The target was the antibiotic biosynthesis monooxygenase from Actinomycetota.

Target sequence: MLVVIARVKALPEKADELAGLLAPLAAASRGDQGCRSYEFYRDVEDPTLFCSVETWDSRADLDAHMGQSHTTDALGRLPGMVAGAPTIHAHEVSASTQVA

Starting nanobody, numbered sequentially along the chain: QVQLVESGGGLVQAGGSLRLSCAASESISKPWDMGWFRQAPGPEREFVATIFLKVNVTYYRNSVKGRFTISRDNAKNTVYLQMNNMKPEDTAVYYCAASYYFGGTLAEDYDYWGQGTQVTVSS

In silico complex, binder last:
């Protein structure tokens, strides 16, 4: 199982536009094979910062997702909305347990 | 196991231009991104530019934005860095890198590296 965290910073005047791009991306991504969860969040202290938290069954499923049209369309439309390149990191998880 | 070979480095006067080339041993349609990093004296490779090959989108370090342009030629399996209006602070060994996952701006996220090419900007 993989936990994926993506981070991106909107240009100050583009934050709502970026949110409008990322919300449909999250919705479409939840339908991808092996996607267990996919949400975008805005930082409560800096509303130009966006972060996804995603869980995937396998690296192969994540790799297929990165090639999906909803993913590539969103990544291709980021220039002009963002202050810099997004970061996307996958974390291999050996165990996951509910604490609360 | 892609192999990357840089060329085009050398000595240039301040305000001058150079074009670096990075020839890949296989199709550049396969990596997610390819990028350029540089190392001046010091421990870390500094991000310069990246092209997201899957979506044809480019990003630059702020200090080179407007002066440097990353581009590609799929037919030649080559990525270029056009460096204009060069400054003494651009002096470094320049490295080409590729990631089959997502490299972005962090050197540690790139899997494959060239040997580097020296660029020296004289004042």
């Amino acid at each position: 199982m993989l936990v994926v965290i993506a981070r991106v910073k909107a240009l100050p005047e583009k934050a709502d536009e970026l949110a409008g791009l990322l919300a449909p991306l999250a919705a479409a991504s939840r339908g991808d094979q092996g996607c267990r969860s996919y949400e975008f969040y805005r930082d409560v202290e800096d509303p130009t910062l966006f972060c996804s938290v995603e869980t995937w069954d396998s690296r192969a499923d994540l790799d297929a997702h990165m090639g999906q049209s909803h993913t590539t369309d969103a990544l291709g439309r980021l220039p002009g909305m963002v202050a810099g390149a997004p970061t996307i990191h996958a974390h291999e998880v050996s165990a996951s347990t509910q604490v609360a | 196991q892609v192999q990357l070979v840089e060329s085009g480095g050398g000595l240039v006067q301040a305000g001058g231009s150079l074009r670096l080339s990075c020839a890949a041993s296989e199709s550049i349609s396969k990596p997610w991104d390819m990028g350029w990093f540089r190392q001046a004296p010091g421990p870390e490779r500094e991000f310069v530019a990246t092209i997201f090959l899957k979506v044809n989108v480019t990003y630059y370090r702020n200090s080179v934005k407007g002066r440097f342009t990353i581009s590609r030629d799929n037919a030649k399996n080559t990525v270029y860095l056009q460096m204009n209006n060069m400054k003494p602070e651009d002096t470094a060994v320049y490295y080409c890198a590729a990631s089959y996952y997502f490299g972005g701006t962090l050197a540690e996220d790139y899997d494959y590296w060239g040997q580097g090419t020296q660029v020296t900007v004289s004042s």

All structures and binding outcomes here came from computational prediction, and none was measured.

Round 1 made the change D109→E in the binder's CDR3, where the aspartate had hydrogen-bonded to H89 on a target strand. Adding it to the starting design, which served as the first reference, made predicted binding about the same. E109 kept the hydrogen bond and also leaned against the histidine, while the binder's W32 gained a hydrogen bond to the backbone of target M66. Either acid apparently reached H89 well enough, and the reference kept D109.

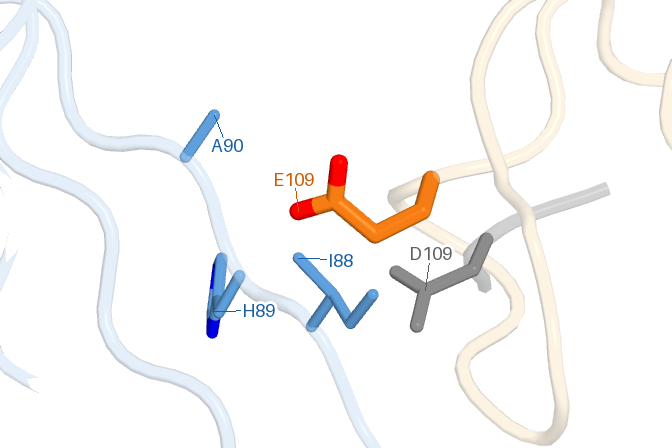
D109→E beside target I88, H89 and A90, with the old side chain in gray, the new one in orange and target residues in blue. Here and below, any dashes link polar atoms that lie close in one sampled model; only those that persist from model to model count as bonds in the text.

Round 2 paired V55→L with Y59→D in CDR2. V55 had rested on T72 and G76 in a target helix, and Y59 had covered G84, A85 and P86 in a target loop. Under these changes, computed affinity fell sharply. The variant could not be placed reliably on the target, so there were no new contacts to read. Trading a broad ring for a short, charged group plausibly uncovered the loop, but the bulkier leucine could also have contributed.

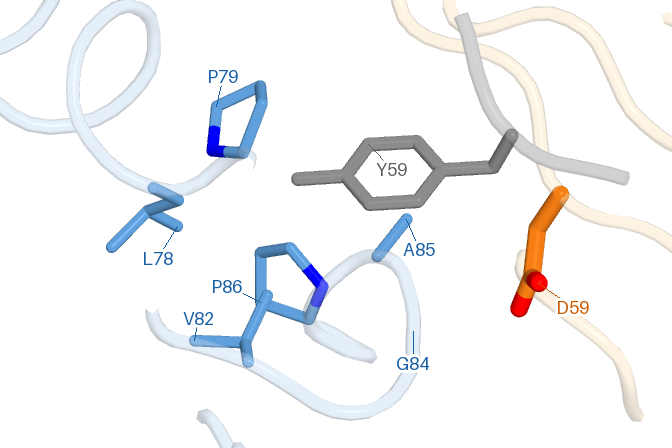
Y59→D near target P79, G84, A85 and P86.

Round 3 tried F102→Y in CDR3, adding a hydroxyl to a ring that had sat against target P86, T87 and I88, where the loop ran into a strand. In the prediction, this rendered the binder far less sticky than the reference. No dependable binding pose emerged. A hydroxyl can be costly to bury, and this version of the interface may have accommodated it poorly.

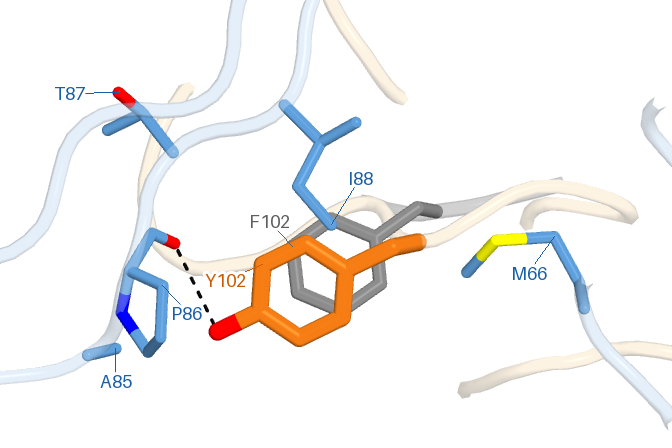
F102→Y beside target P86, T87 and I88.

Round 4 turned to CDR1 with W32→Y. The tryptophan had touched M66 and L75, both helical residues of the target. Carrying tyrosine there, the binder was expected to attach much less firmly. Its position on the target became uncertain, perhaps because the smaller, more polar ring could not span those two hydrophobic side chains as the indole had.

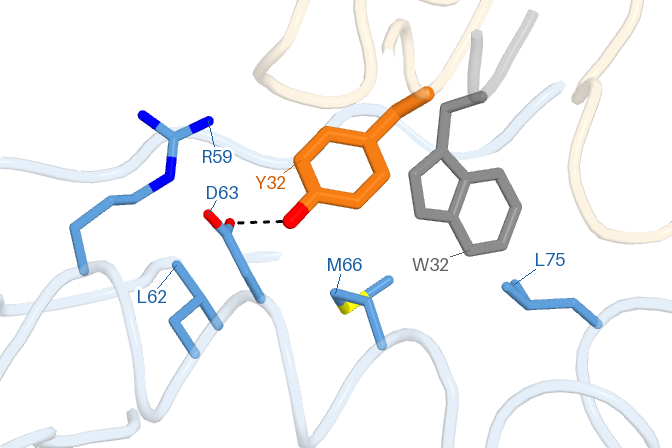
W32→Y among target L62, M66 and L75.

Round 5 combined Y101→D and F102→Y in CDR3. Y101 had lain against the target's helical R59 and D63, and F102 against target P86, T87 and I88. Adding the pair made modelled binding weaker. The pose shifted, with D101 forming a salt bridge to target R59, and Y102 keeping the old ring contacts while hydrogen-bonding to the backbone of target P86. The loss was smaller than with F102→Y alone, so the salt bridge may have helped the binder settle, though not enough to match the reference.

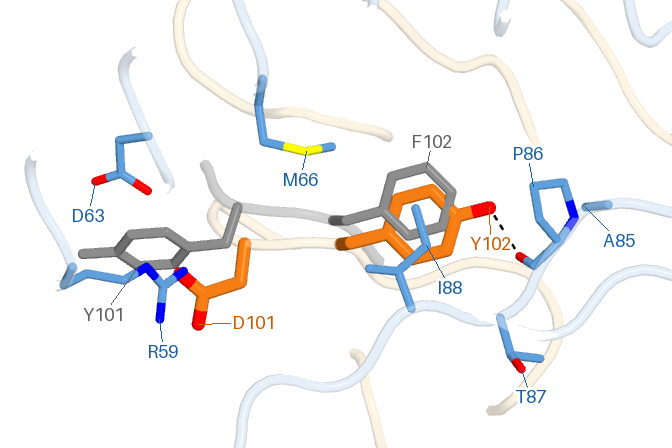
Y101→D and F102→Y with target R59, D63, P86, T87 and I88.

Round 6 brought F52→E and Y59→L into CDR2. Both rings had met the target loop, F52 at P86 and Y59 from G84 through P86. With these changes, predicted affinity moved steeply downward, and there was no trustworthy pose to inspect. Removing two aromatic surfaces and putting a charge near a nonpolar proline probably suited the loop badly, although the two effects could not be separated.

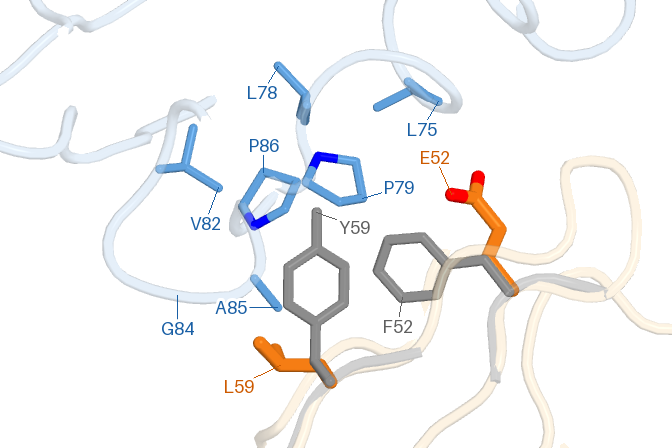
F52→E and Y59→L overlaid on the reference pose, near target G84, A85 and P86.

Round 7 tested Y59→V with Y101→E, replacing the binder tyrosines that had touched the target's G84 to P86 loop and its R59 and D63, respectively. The pair left the modelled binder much less sticky. It adopted a different pose, in which V59 only grazed target T72 and E101 only brushed target A85. Losing ring contacts on two separate patches likely removed what had held the original orientation.

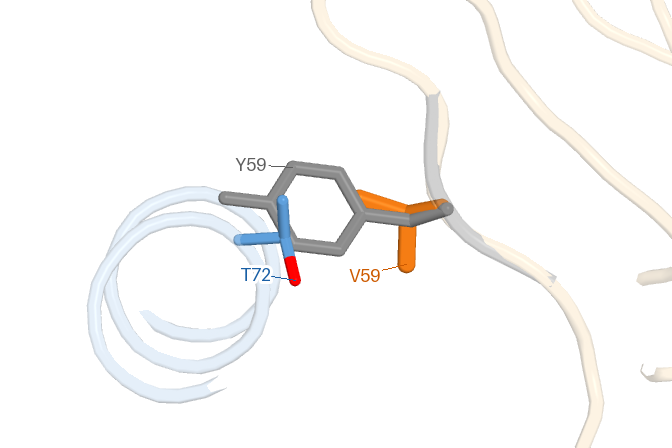
Y59→V near target T72, with the reference binder overlaid on the variant's pose.

Round 8 made the CDR2 changes V57→L and Y59→M. V57 had contacted target G76 and P79, while Y59 had lain along target G84 to P86. With both in place, the binder was predicted to hold on far less firmly, and no clear arrangement was found for the complex. Flexible methionine may have been a poor substitute for a flat, rigid ring, and the larger leucine may have added crowding.

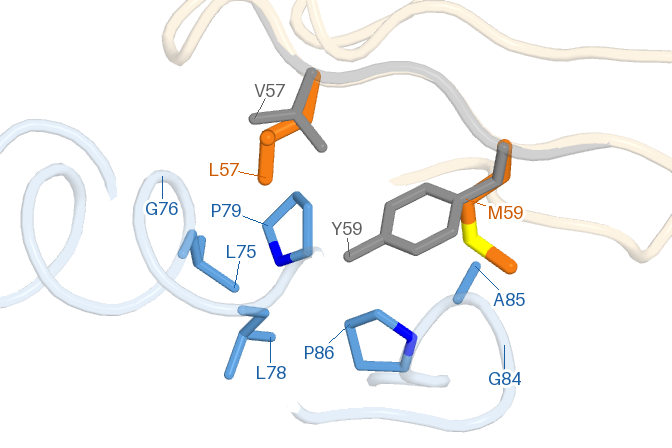
V57→L and Y59→M overlaid on the reference pose, beside target G76, P79, G84, A85 and P86.

Round 9 enlarged one CDR2 residue and shrank another, through F52→W and V55→A. F52 had touched target P86, and V55 target T72 and G76. Adding these made computed binding much weaker. Without a reliable pose the cause stayed open: the indole might have been too large beside the loop, the alanine too short to reach the helix, or both.

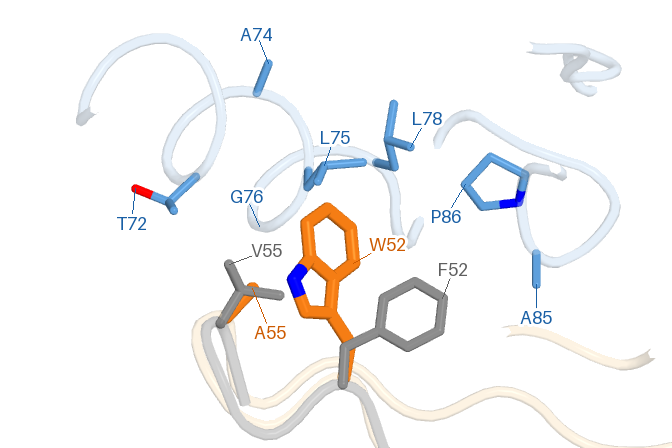
F52→W and V55→A overlaid on the reference pose, with target T72, G76, A85 and P86.

Round 10 tried L106→I in CDR3, where the leucine had made only glancing contact with target H89. Under this change, predicted affinity hardly moved. I106 settled against target T87, and the binder's W32 again picked up a hydrogen bond to the backbone of target M66. The position seemed tolerant of either branching pattern, and the starting design remained the reference.

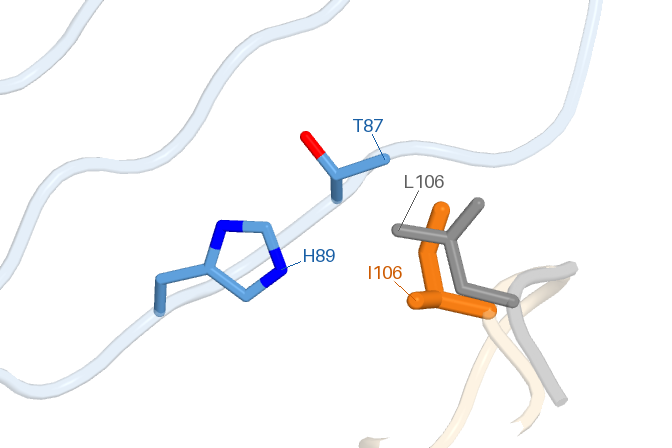
L106→I beside target T87 and H89.

Round 11 introduced T105→E in CDR3. The threonine had only just reached A85 in the target loop. This change rendered the binder far stickier in the prediction, and the variant became the new reference. E105 lay along target G84 and A85 and hydrogen-bonded to the A85 backbone. The likely explanation was reach: glutamate's longer chain could rest on these small residues while its carboxylate accepted a bond from the main chain, with no need for a positive partner.

Other contacts adjusted too. The binder's F52 gained contact with target A85 and its D109 pressed against target H89, while its V55, Y59 and Y101 lost touch with target G76, P86 and D63, respectively.

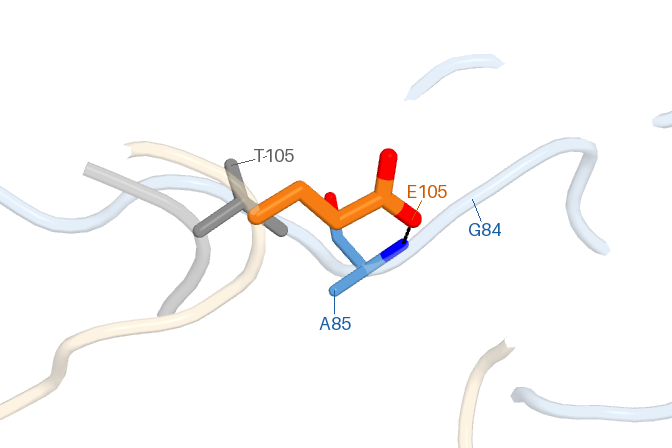
T105→E beside target G84 and A85.

Round 12 added F52→I and V57→A to the E105 design. In that reference, F52 had touched target A85 and P86, and V57 target G76 and P79. Carrying the two smaller side chains, the binder was expected to attach more firmly, and both went forward into the new reference. I52 made no lasting target contact, A57 kept only P79, and the binder's V55 regained target G76. The contacts did not readily explain the gain, though less bulk might have let CDR2 sit more comfortably.

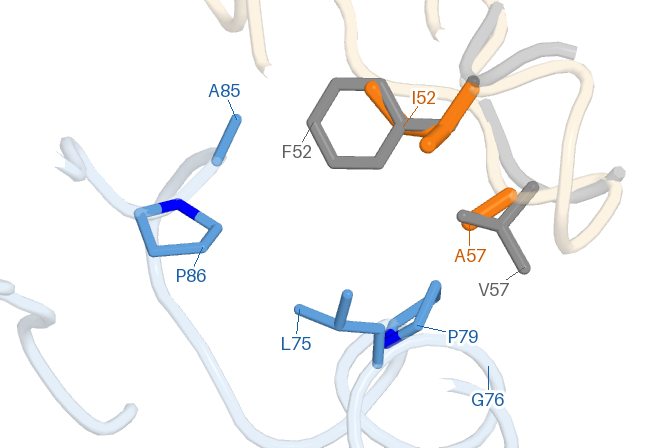
F52→I and V57→A with target G76, P79, A85 and P86.

Round 13 returned to the binder change L106→I, with the leucine by then resting on target T87. Adding it made no real difference to modelled binding. Isoleucine touched the same threonine, which again suggested that the two similarly sized hydrophobic residues were interchangeable here. The reference kept L106.

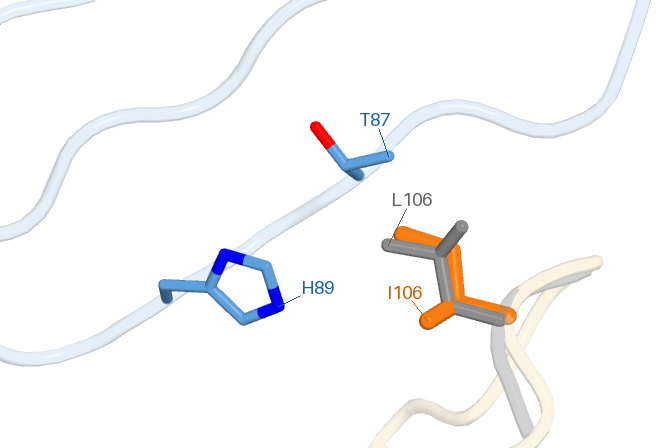
L106→I next to target T87 and H89.

Round 14 made the single CDR2 change Y59→N. In the reference, the tyrosine had covered target P79, G84 and A85. Under this change, computed affinity dropped a long way, and the binder had no well-defined placement. A short amide probably could not replace the ring's broad contact with proline, glycine and alanine. Every earlier replacement of Y59 had come with a second change, so this was the cleanest evidence that the tyrosine itself mattered.

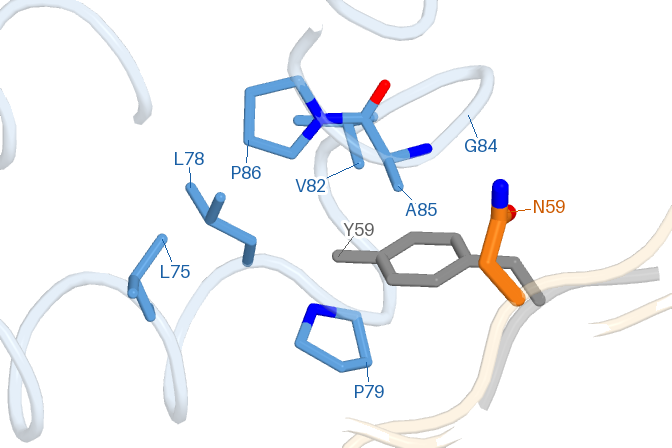
Y59→N among target P79, V82, G84 and A85.

Round 15 joined P31→F in CDR1 with F102→Y in CDR3. P31 had had no consistent contact with the target, whereas F102 had nestled against target L75, P86 and I88. The pair left the binder about as sticky as the reference in the prediction, and neither change was kept. F31 also found no steady partner. Y102 retained target P86 and I88, lost L75 and hydrogen-bonded to the P86 backbone, while the binder's Y59 gained target V82.

The hydrogen bond may have offset the cost of burying the hydroxyl. It had also formed in round 5, however, so the tolerance here could have come from the changes already carried forward or from F31.

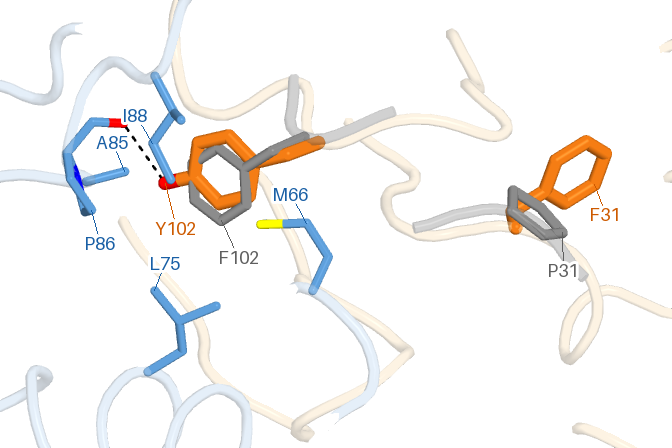
P31→F and F102→Y with target M66, L75, P86 and I88.

Round 16 made Y101→E and E105→V in CDR3. Y101 had leaned on target R59, and E105 had held target G84 and A85, with its hydrogen bond to the A85 backbone. Carrying both changes, the binder was predicted to attach much less firmly. E101 formed a salt bridge with target R59, V105 kept only a contact with target A85, and the binder's Y59 regained target P86. Given round 11, the lost backbone bond was a likely culprit, but removing the Y101 ring could also have hurt.

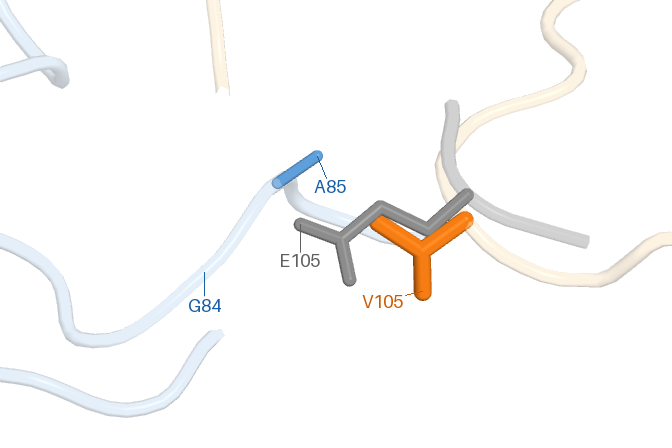
E105→V beside target G84 and A85.

Round 17 tried A57→V, restoring the original CDR2 residue where alanine had touched only target P79. Adding it left expected binding essentially unchanged, so A57 stayed. V57 reached target G76 as well as P79, with no evident benefit. Since this variant differed from the round 11 design only by F52→I, the gain in round 12 probably came mainly from the isoleucine.

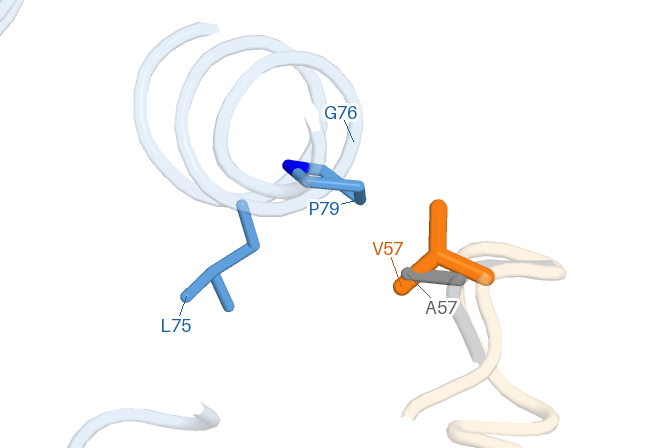
A57→V near target L75, G76 and P79.

Round 18 put two leucines into CDR2, as V55→L and A57→L. V55 had sat against target T72, L75 and G76, and A57 against target P79. Under the pair, modelled affinity moved far downward. L55 kept target T72 and L75 but lost G76, which L57 touched along with P79. The binder's Y59 also lost target P79, and its F102 lost target L75. The extra bulk against the helix plausibly disturbed those aromatic contacts, though neither leucine was tested alone.

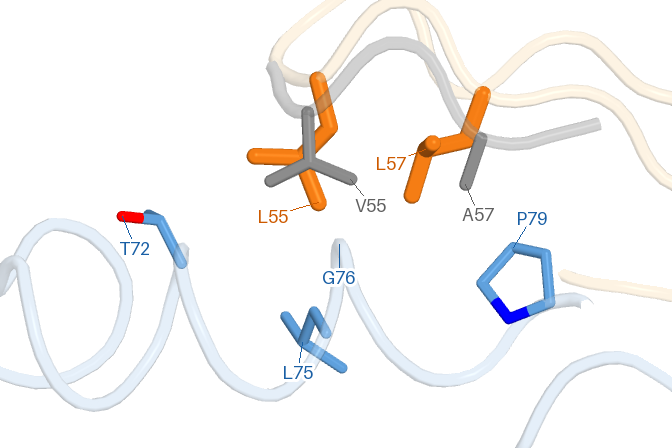
V55→L and A57→L against target T72, L75, G76 and P79.

The best design overall was the one from round 12, which carried F52→I, V57→A and T105→E. It was predicted to bind far better than the starting nanobody, with a confidently modelled interface.

Final sequence: QVQLVESGGGLVQAGGSLRLSCAASESISKPWDMGWFRQAPGPEREFVATIILKVNATYYRNSVKGRFTISRDNAKNTVYLQMNNMKPEDTAVYYCAASYYFGGELAEDYDYWGQGTQVTVSS

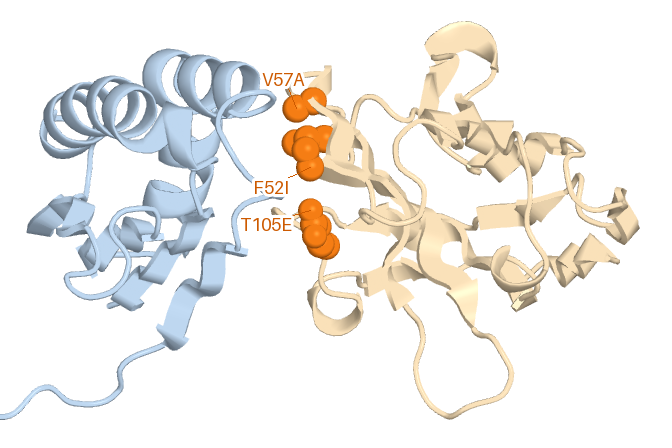
The whole final complex, with the target in pale blue, the binder in pale orange and the side chains changed by F52→I, V57→A and T105→E as orange spheres.

Taken together, the predictions favored a binder that covered the target's nonpolar patches with rings and reached the backbone of its G84 to P86 loop. The clearest gain came from glutamate at binder position 105, long enough to hydrogen-bond to target A85. The favored rings were W32 against target M66 and L75, Y59 over target P79, G84 and A85, and F102 against target L75, P86 and I88. Tyrosine at 102 was tolerated in only one of three settings. The binder's Y101 stayed against target R59, and every variant with an acid there fared worse, even with a salt bridge, although each also carried a second change.

Around those positions, the predictions favored modest side chains on the binder: isoleucine at 52, valine at 55, and alanine or valine at 57. Leucine or isoleucine served at 106 beside target T87, and either acid at 109 beside target H89. The things to avoid were replacing the Y59 ring, shrinking W32 to tyrosine, leaving a short branched residue at 105, and crowding the target helix with leucines at both 55 and 57.